# Designing a nanobody against an mRNA interferase

The target is an mRNA interferase from Pseudomonadota, a type of bacterial toxin that cleaves RNA.

Target sequence: MGEADGFPAASERPVRTKRGDIVLCADGRGDYTSKPRPVVIVQNSDYLDGLESVTICPMTSVLSAASVRVRIRANAATGLKEPSDVETDKITTVRVSRLTAKVGEIADKDIVKINHALRIWLDL

The site combines strands and loops. The target's Leu24, Pro36, Pro38 and Val103 offer nonpolar surface, while its Lys35, Arg37, Lys81 and Glu82 supply charged groups. The binder is a 116-residue nanobody, whose framework carries the variable loops CDR1, CDR2 and CDR3.

Starting binder sequence: QLQLVESGGGLVQAGGSMRLSCAASGSISNYLMGWHRQAPGKQRELVAAIFGDSTFYDDSVKGRFTISRDNTKNTVYLQMNSLKVEDTAVYYCARLEITSDDYDYWGQGTQVTVSS

Numbering runs sequentially along each chain and follows no antibody scheme. All structures and effects on binding described here are computed predictions, with no laboratory measurement behind them. Each round makes its replacements on the incumbent, the best design so far, and is judged against it.

## Round 1: Glu97Asp

With Glu97Asp in CDR3, predicted affinity decreases. Aspartate keeps the negative charge on a side chain one carbon shorter. Neither the starting design nor this variant can be placed reliably on the target, so no contact explains the loss.

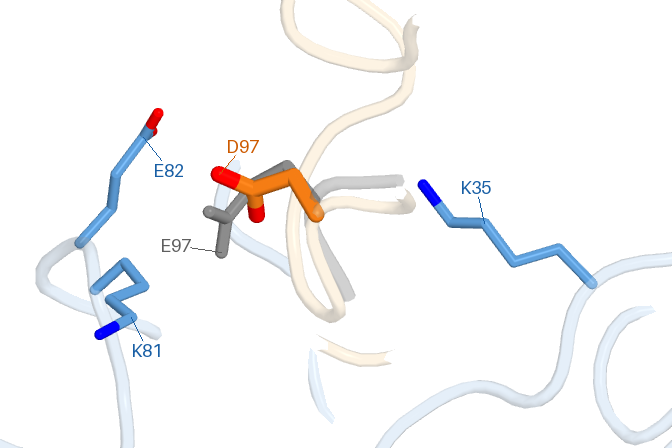
Binder Glu97Asp with target Lys35, Lys81 and Glu82, showing the old side chain in gray, the new one in orange and target residues in blue. Only one of the repeated predictions is pictured each time, with dashes for its possible hydrogen bonds; the text counts only contacts that most of the models share.

## Round 2: Ala49Leu

The CDR2 variant Ala49Leu is predicted to bind worse. A methyl group gives way to a larger, branched side chain, but the binding geometry is uncertain before and after, leaving the cause open.

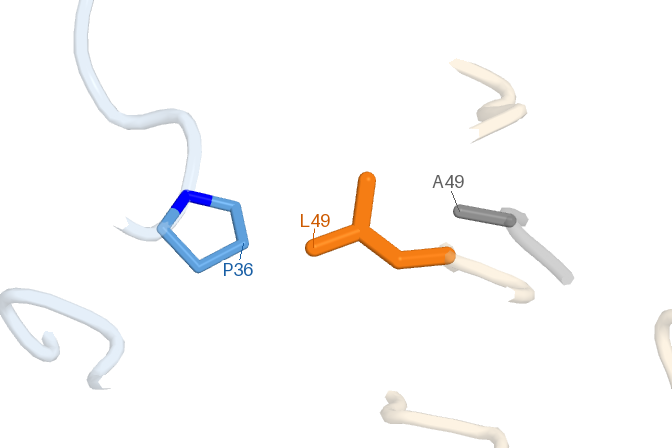
Binder Ala49Leu with target Pro36.

## Round 3: Asp101Ile

Predicted affinity is lower with Asp101Ile in CDR3. The replacement trades a negative charge for hydrocarbon. Without a dependable model of either complex, the loss cannot be tied to a target residue.

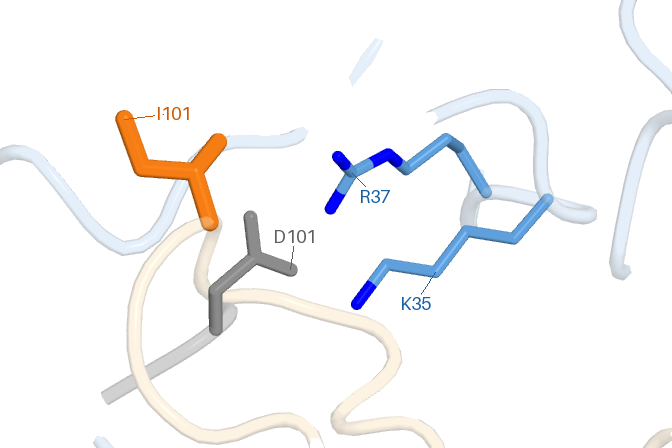
Binder Asp101Ile with target Lys35 and Arg37.

## Round 4: Tyr31Asp

After Tyr31Asp in CDR1, predicted affinity decreases. A broad aromatic ring becomes a small carboxylate that prefers water. Useful packing surface may be lost, although the binder's placement is too uncertain to show it.

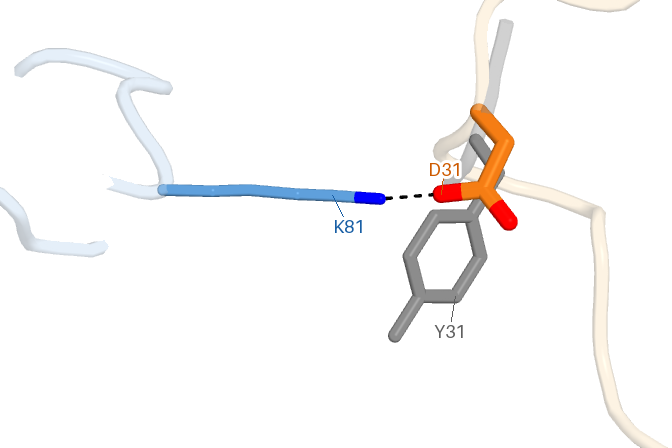
Binder Tyr31Asp with target Lys81.

## Round 5: Ala49Trp

Ala49Trp in CDR2 leaves predicted affinity about the same and is not kept. The complex remains poorly defined. Since tryptophan is larger than leucine, bulk alone seems an unlikely explanation for round 2.

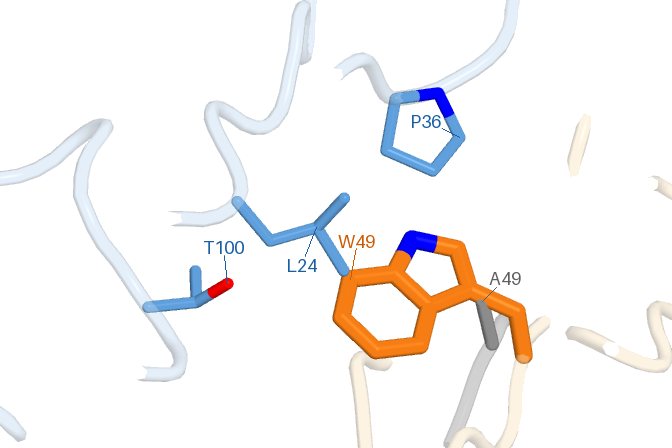
Binder Ala49Trp with target Leu24, Pro36 and Thr100.

## Round 6: Asp104Glu

With Asp104Glu in CDR3, the nanobody is predicted to bind worse. The charge stays and the side chain lengthens, but there are no trustworthy contacts to show why that matters.

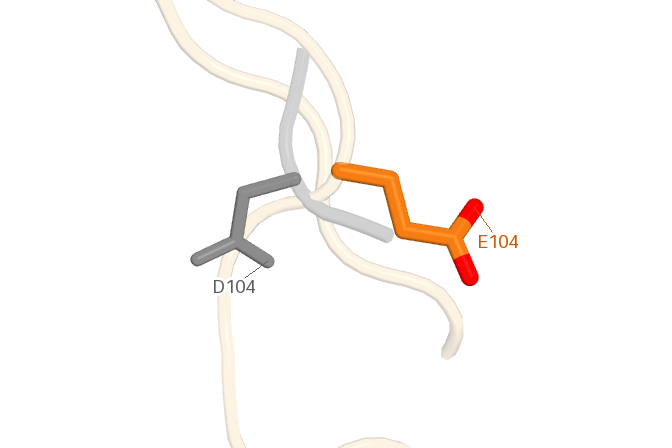
Binder Asp104Glu, with the old binder laid onto the new pose and no target residue close enough to draw.

## Round 7: Asp101Met

Predicted affinity is lower with Asp101Met in CDR3, so the starting design remains the incumbent. The pose is still unresolved. Flexible methionine and branched isoleucine both do worse here, suggesting that aspartate's charge or small size is useful.

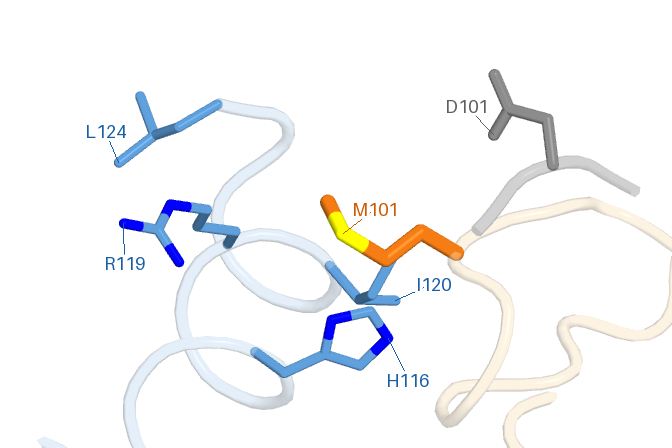
Binder Asp101Met with target His116, Arg119, Ile120 and Leu124, the old binder laid onto the new pose.

## Round 8: Asn30Gly

With Asn30Gly in CDR1, predicted affinity increases, and the variant becomes the incumbent. The binder now takes up a credible position, in which its Gly30 just grazes target Lys81 and its Tyr31 rests against that lysine.

So light a contact hardly explains the gain. Glycine has no side chain and allows unusual backbone angles, so it may help the loop settle against the target.

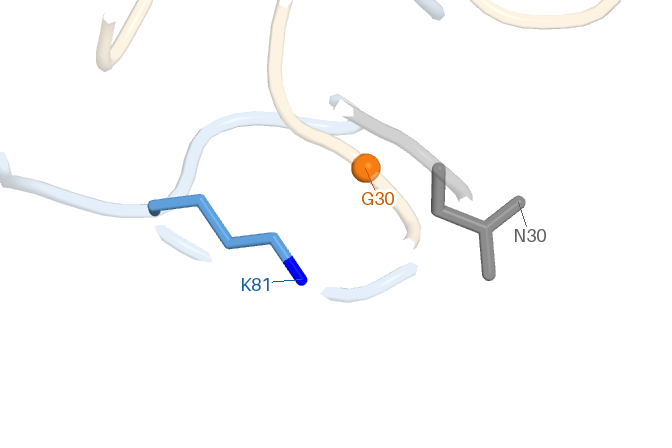
Binder Asn30Gly with target Lys81.

## Round 9: Gly30Asp and Tyr31Asp

Together, Gly30Asp and Tyr31Asp in CDR1 make predicted affinity far lower. Both original residues meet target Lys81, whereas the variant has no reliable placement at all.

Acids near a lysine can look attractive, but lysine also has a hydrocarbon stem against which a ring can pack. Losing the tyrosine plausibly contributes, in keeping with round 4, though the share due to each replacement is unknown.

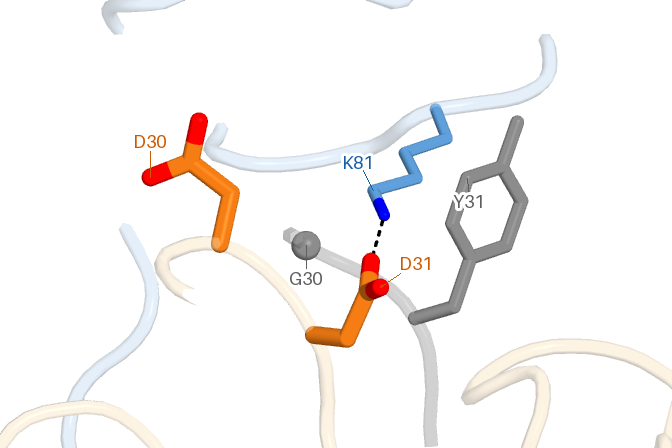
Binder Gly30Asp and Tyr31Asp with target Lys81.

## Round 10: Phe51Tyr and Ser54Gly

Predicted affinity is essentially unchanged by Phe51Tyr and Ser54Gly in CDR2, and the incumbent stays. The binder's Tyr51 lies against target Leu24 and Val103, as the phenylalanine does. Its Ser54 packs against target Ala101, while Gly54 only brushes target Thr100 and Ala101. The replacements could each be neutral, or their effects could cancel.

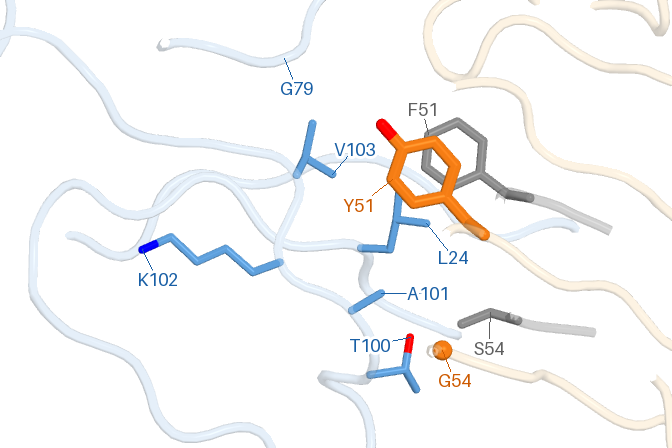
Binder Phe51Tyr and Ser54Gly with target Leu24, Gly79, Thr100, Ala101, Lys102 and Val103.

## Round 11: Ser54Gly

The variant with Ser54Gly alone is predicted to bind better, so Gly54 joins Gly30 in the incumbent. Serine's packing against target Ala101 again gives way to a glancing contact with target Thr100 and Ala101. Glycine may relieve crowding or ease the CDR2 turn.

The comparison also implies that Phe51Tyr cancels this benefit in round 10, perhaps because its hydroxyl is poorly suited to a nonpolar patch.

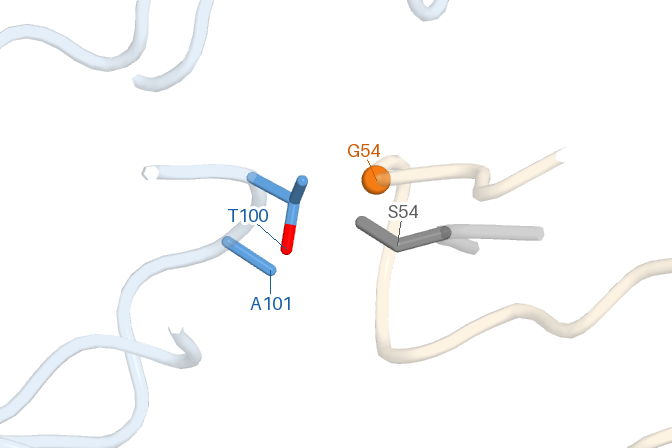
Binder Ser54Gly with target Thr100 and Ala101.

## Round 12: Phe51Leu and Leu96Arg

Predicted affinity decreases when Phe51Leu in CDR2 is paired with Leu96Arg in CDR3. Binder Phe51 reaches target Leu24, Ala101 and Val103, but leucine keeps only Leu24. Binder Arg96 preserves the packing against target Lys35 and adds a hydrogen bond to the backbone of target Pro36.

The pose also shifts. Target Lys81 gains hydrogen bonds with the backbone of binder Ser29 and, through its own backbone, with binder Glu97, while binder Ile98 meets target Leu80. These additions evidently do not make up the cost, which could come from either replacement.

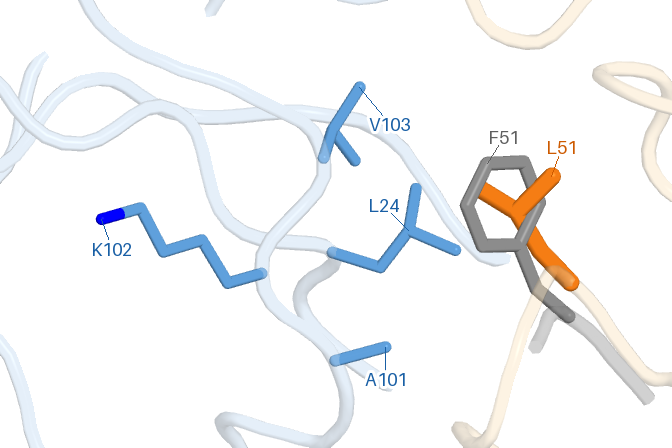
Binder Phe51Leu with target Leu24, Ala101, Lys102 and Val103.

## Round 13: Ser100Val

Ser100Val in CDR3 makes little difference to predicted affinity and is not carried forward. Serine's backbone hydrogen bond to target Lys35 gives way to valine packing against target Glu82.

As the binder repositions, its Leu32 meets target Leu24, its Leu46 meets target Pro36, and its His36 hydrogen-bonds to the backbone of target Ser34. The bond between the backbones of binder Thr99 and target Ser61 disappears. Gains and losses appear to balance.

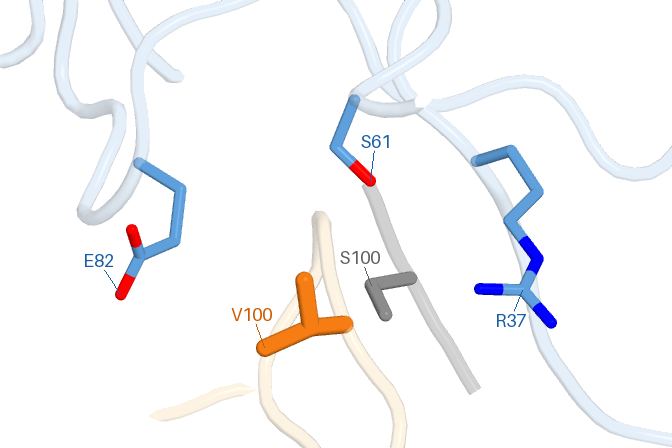
Binder Ser100Val with target Arg37, Ser61 and Glu82.

## Round 14: Thr55Leu

The CDR2 variant Thr55Leu is predicted to bind worse. Threonine makes marginal contact with target Ser11 and Thr100, and leucine finds no consistent partner. A small polar residue may suit this edge of the interface better than a hydrophobic one with nothing to cover.

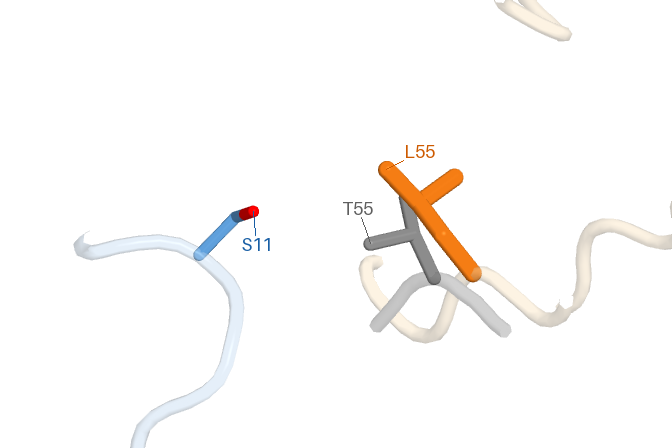
Binder Thr55Leu with target Ser11.

## Round 15: Gly30Arg and Leu32Ile

With Gly30Arg and Leu32Ile in CDR1, predicted affinity decreases sharply. The incumbent's Gly30 skims target Lys81 and its Leu32 sits against target Pro36, but the variant cannot be confidently positioned.

Arginine may restrict the loop or repel the lysine, and isoleucine's branch near the backbone may disturb packing. This round cannot separate those possibilities.

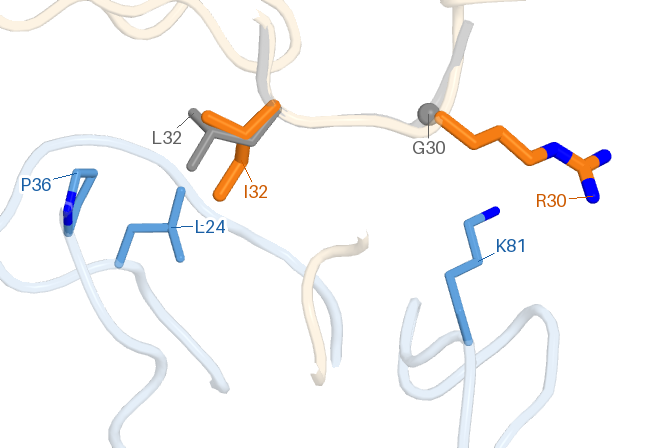
Binder Gly30Arg and Leu32Ile with target Leu24, Pro36 and Lys81, the variant laid onto the earlier design's pose.

## Round 16: Phe51Leu

Predicted affinity is lower with Phe51Leu alone. In CDR2, leucine retains contact with target Leu24 and Ala101 but loses Val103. The binder shifts, bringing its Leu32, Leu46 and Phe56 against target Leu24, Pro36 and Arg98, respectively, and breaking the backbone hydrogen bond between its Thr99 and target Ser61.

Both Leu51 variants lose target Val103, which suggests that the aromatic ring's reach helps span this patch.

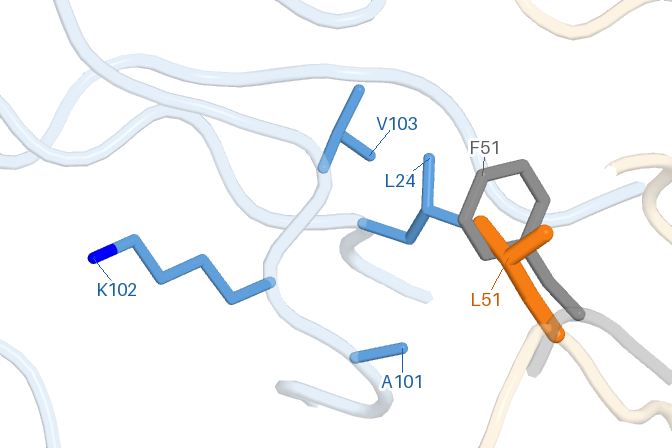
Binder Phe51Leu with target Leu24, Ala101, Lys102 and Val103.

## Round 17: Leu96Ile and Tyr103Pro

With Leu96Ile and Tyr103Pro in CDR3, predicted affinity is far higher, and both are kept. Binder Ile96 packs against target Lys35, as leucine does. The faint contact of binder Tyr103 with target Glu82 goes, and proline has no lasting target partner.

The backbones of binder Ser29 and Ile98 gain hydrogen bonds to target Lys81 and Lys35, respectively, while binder Thr99 loses its bond to the backbone of target Ser61. Proline and isoleucine both restrict backbone motion and may hold CDR3 in a favorable shape, but neither can be credited separately.

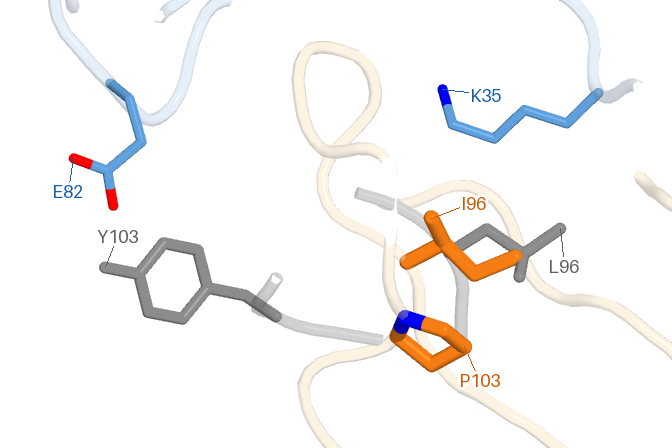
Binder Leu96Ile and Tyr103Pro with target Lys35 and Glu82.

## The resulting design

The best design overall carries Asn30Gly, Ser54Gly, Leu96Ile and Tyr103Pro. It is predicted to bind far better than the starting nanobody, with moderate confidence in the modelled interface.

Final binder sequence: QLQLVESGGGLVQAGGSMRLSCAASGSISGYLMGWHRQAPGKQRELVAAIFGDGTFYDDSVKGRFTISRDNTKNTVYLQMNSLKVEDTAVYYCARIEITSDDPDYWGQGTQVTVSS

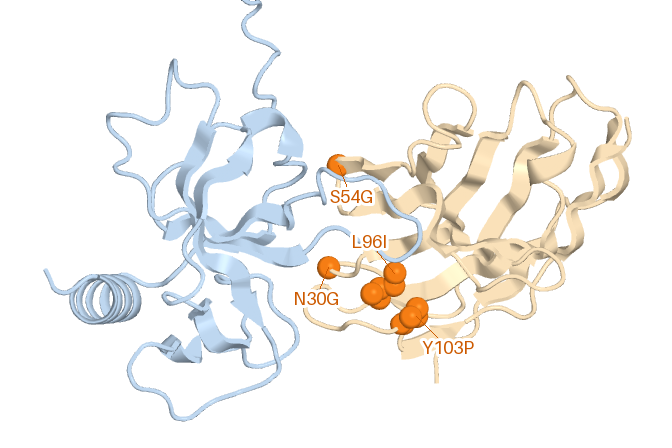
The whole final complex, with the target in pale blue, the binder in pale orange and side chains that differ from the start as orange spheres.

## What this target wants from a binder

The predictions favor nonpolar side chains over the target's hydrophobic surface. Binder Phe51 and Ile98 cover target Leu24 and Val103, with Ile98 also reaching target Pro38, while binder Leu32 and Phe56 meet target Pro36. The evidence is clearest at position 51, where phenylalanine fares better than leucine or tyrosine.

The target's lysines are held by packing and by backbone hydrogen bonds. Target Lys35 lies against binder Leu32, Leu46 and Ile96 and bonds to the backbones of binder Ile98 and Ser100. Target Lys81 lies against binder Tyr31 and Glu97 and bonds to the backbone of binder Ser29. Aspartate is favored at binder position 101, where the final model's salt bridge to target Arg37 may explain the earlier losses with nonpolar residues.

Loop shape appears to matter too: the predictions favor glycine at binder positions 30 and 54, and Ile96 together with Pro103. They disfavor aspartate at 31 or 97, leucine at 49, 51 or 55, glutamate at 104 and nonpolar residues at 101. They weigh most heavily against the CDR1 pairs that put a charge at position 30 while also replacing Tyr31 or Leu32.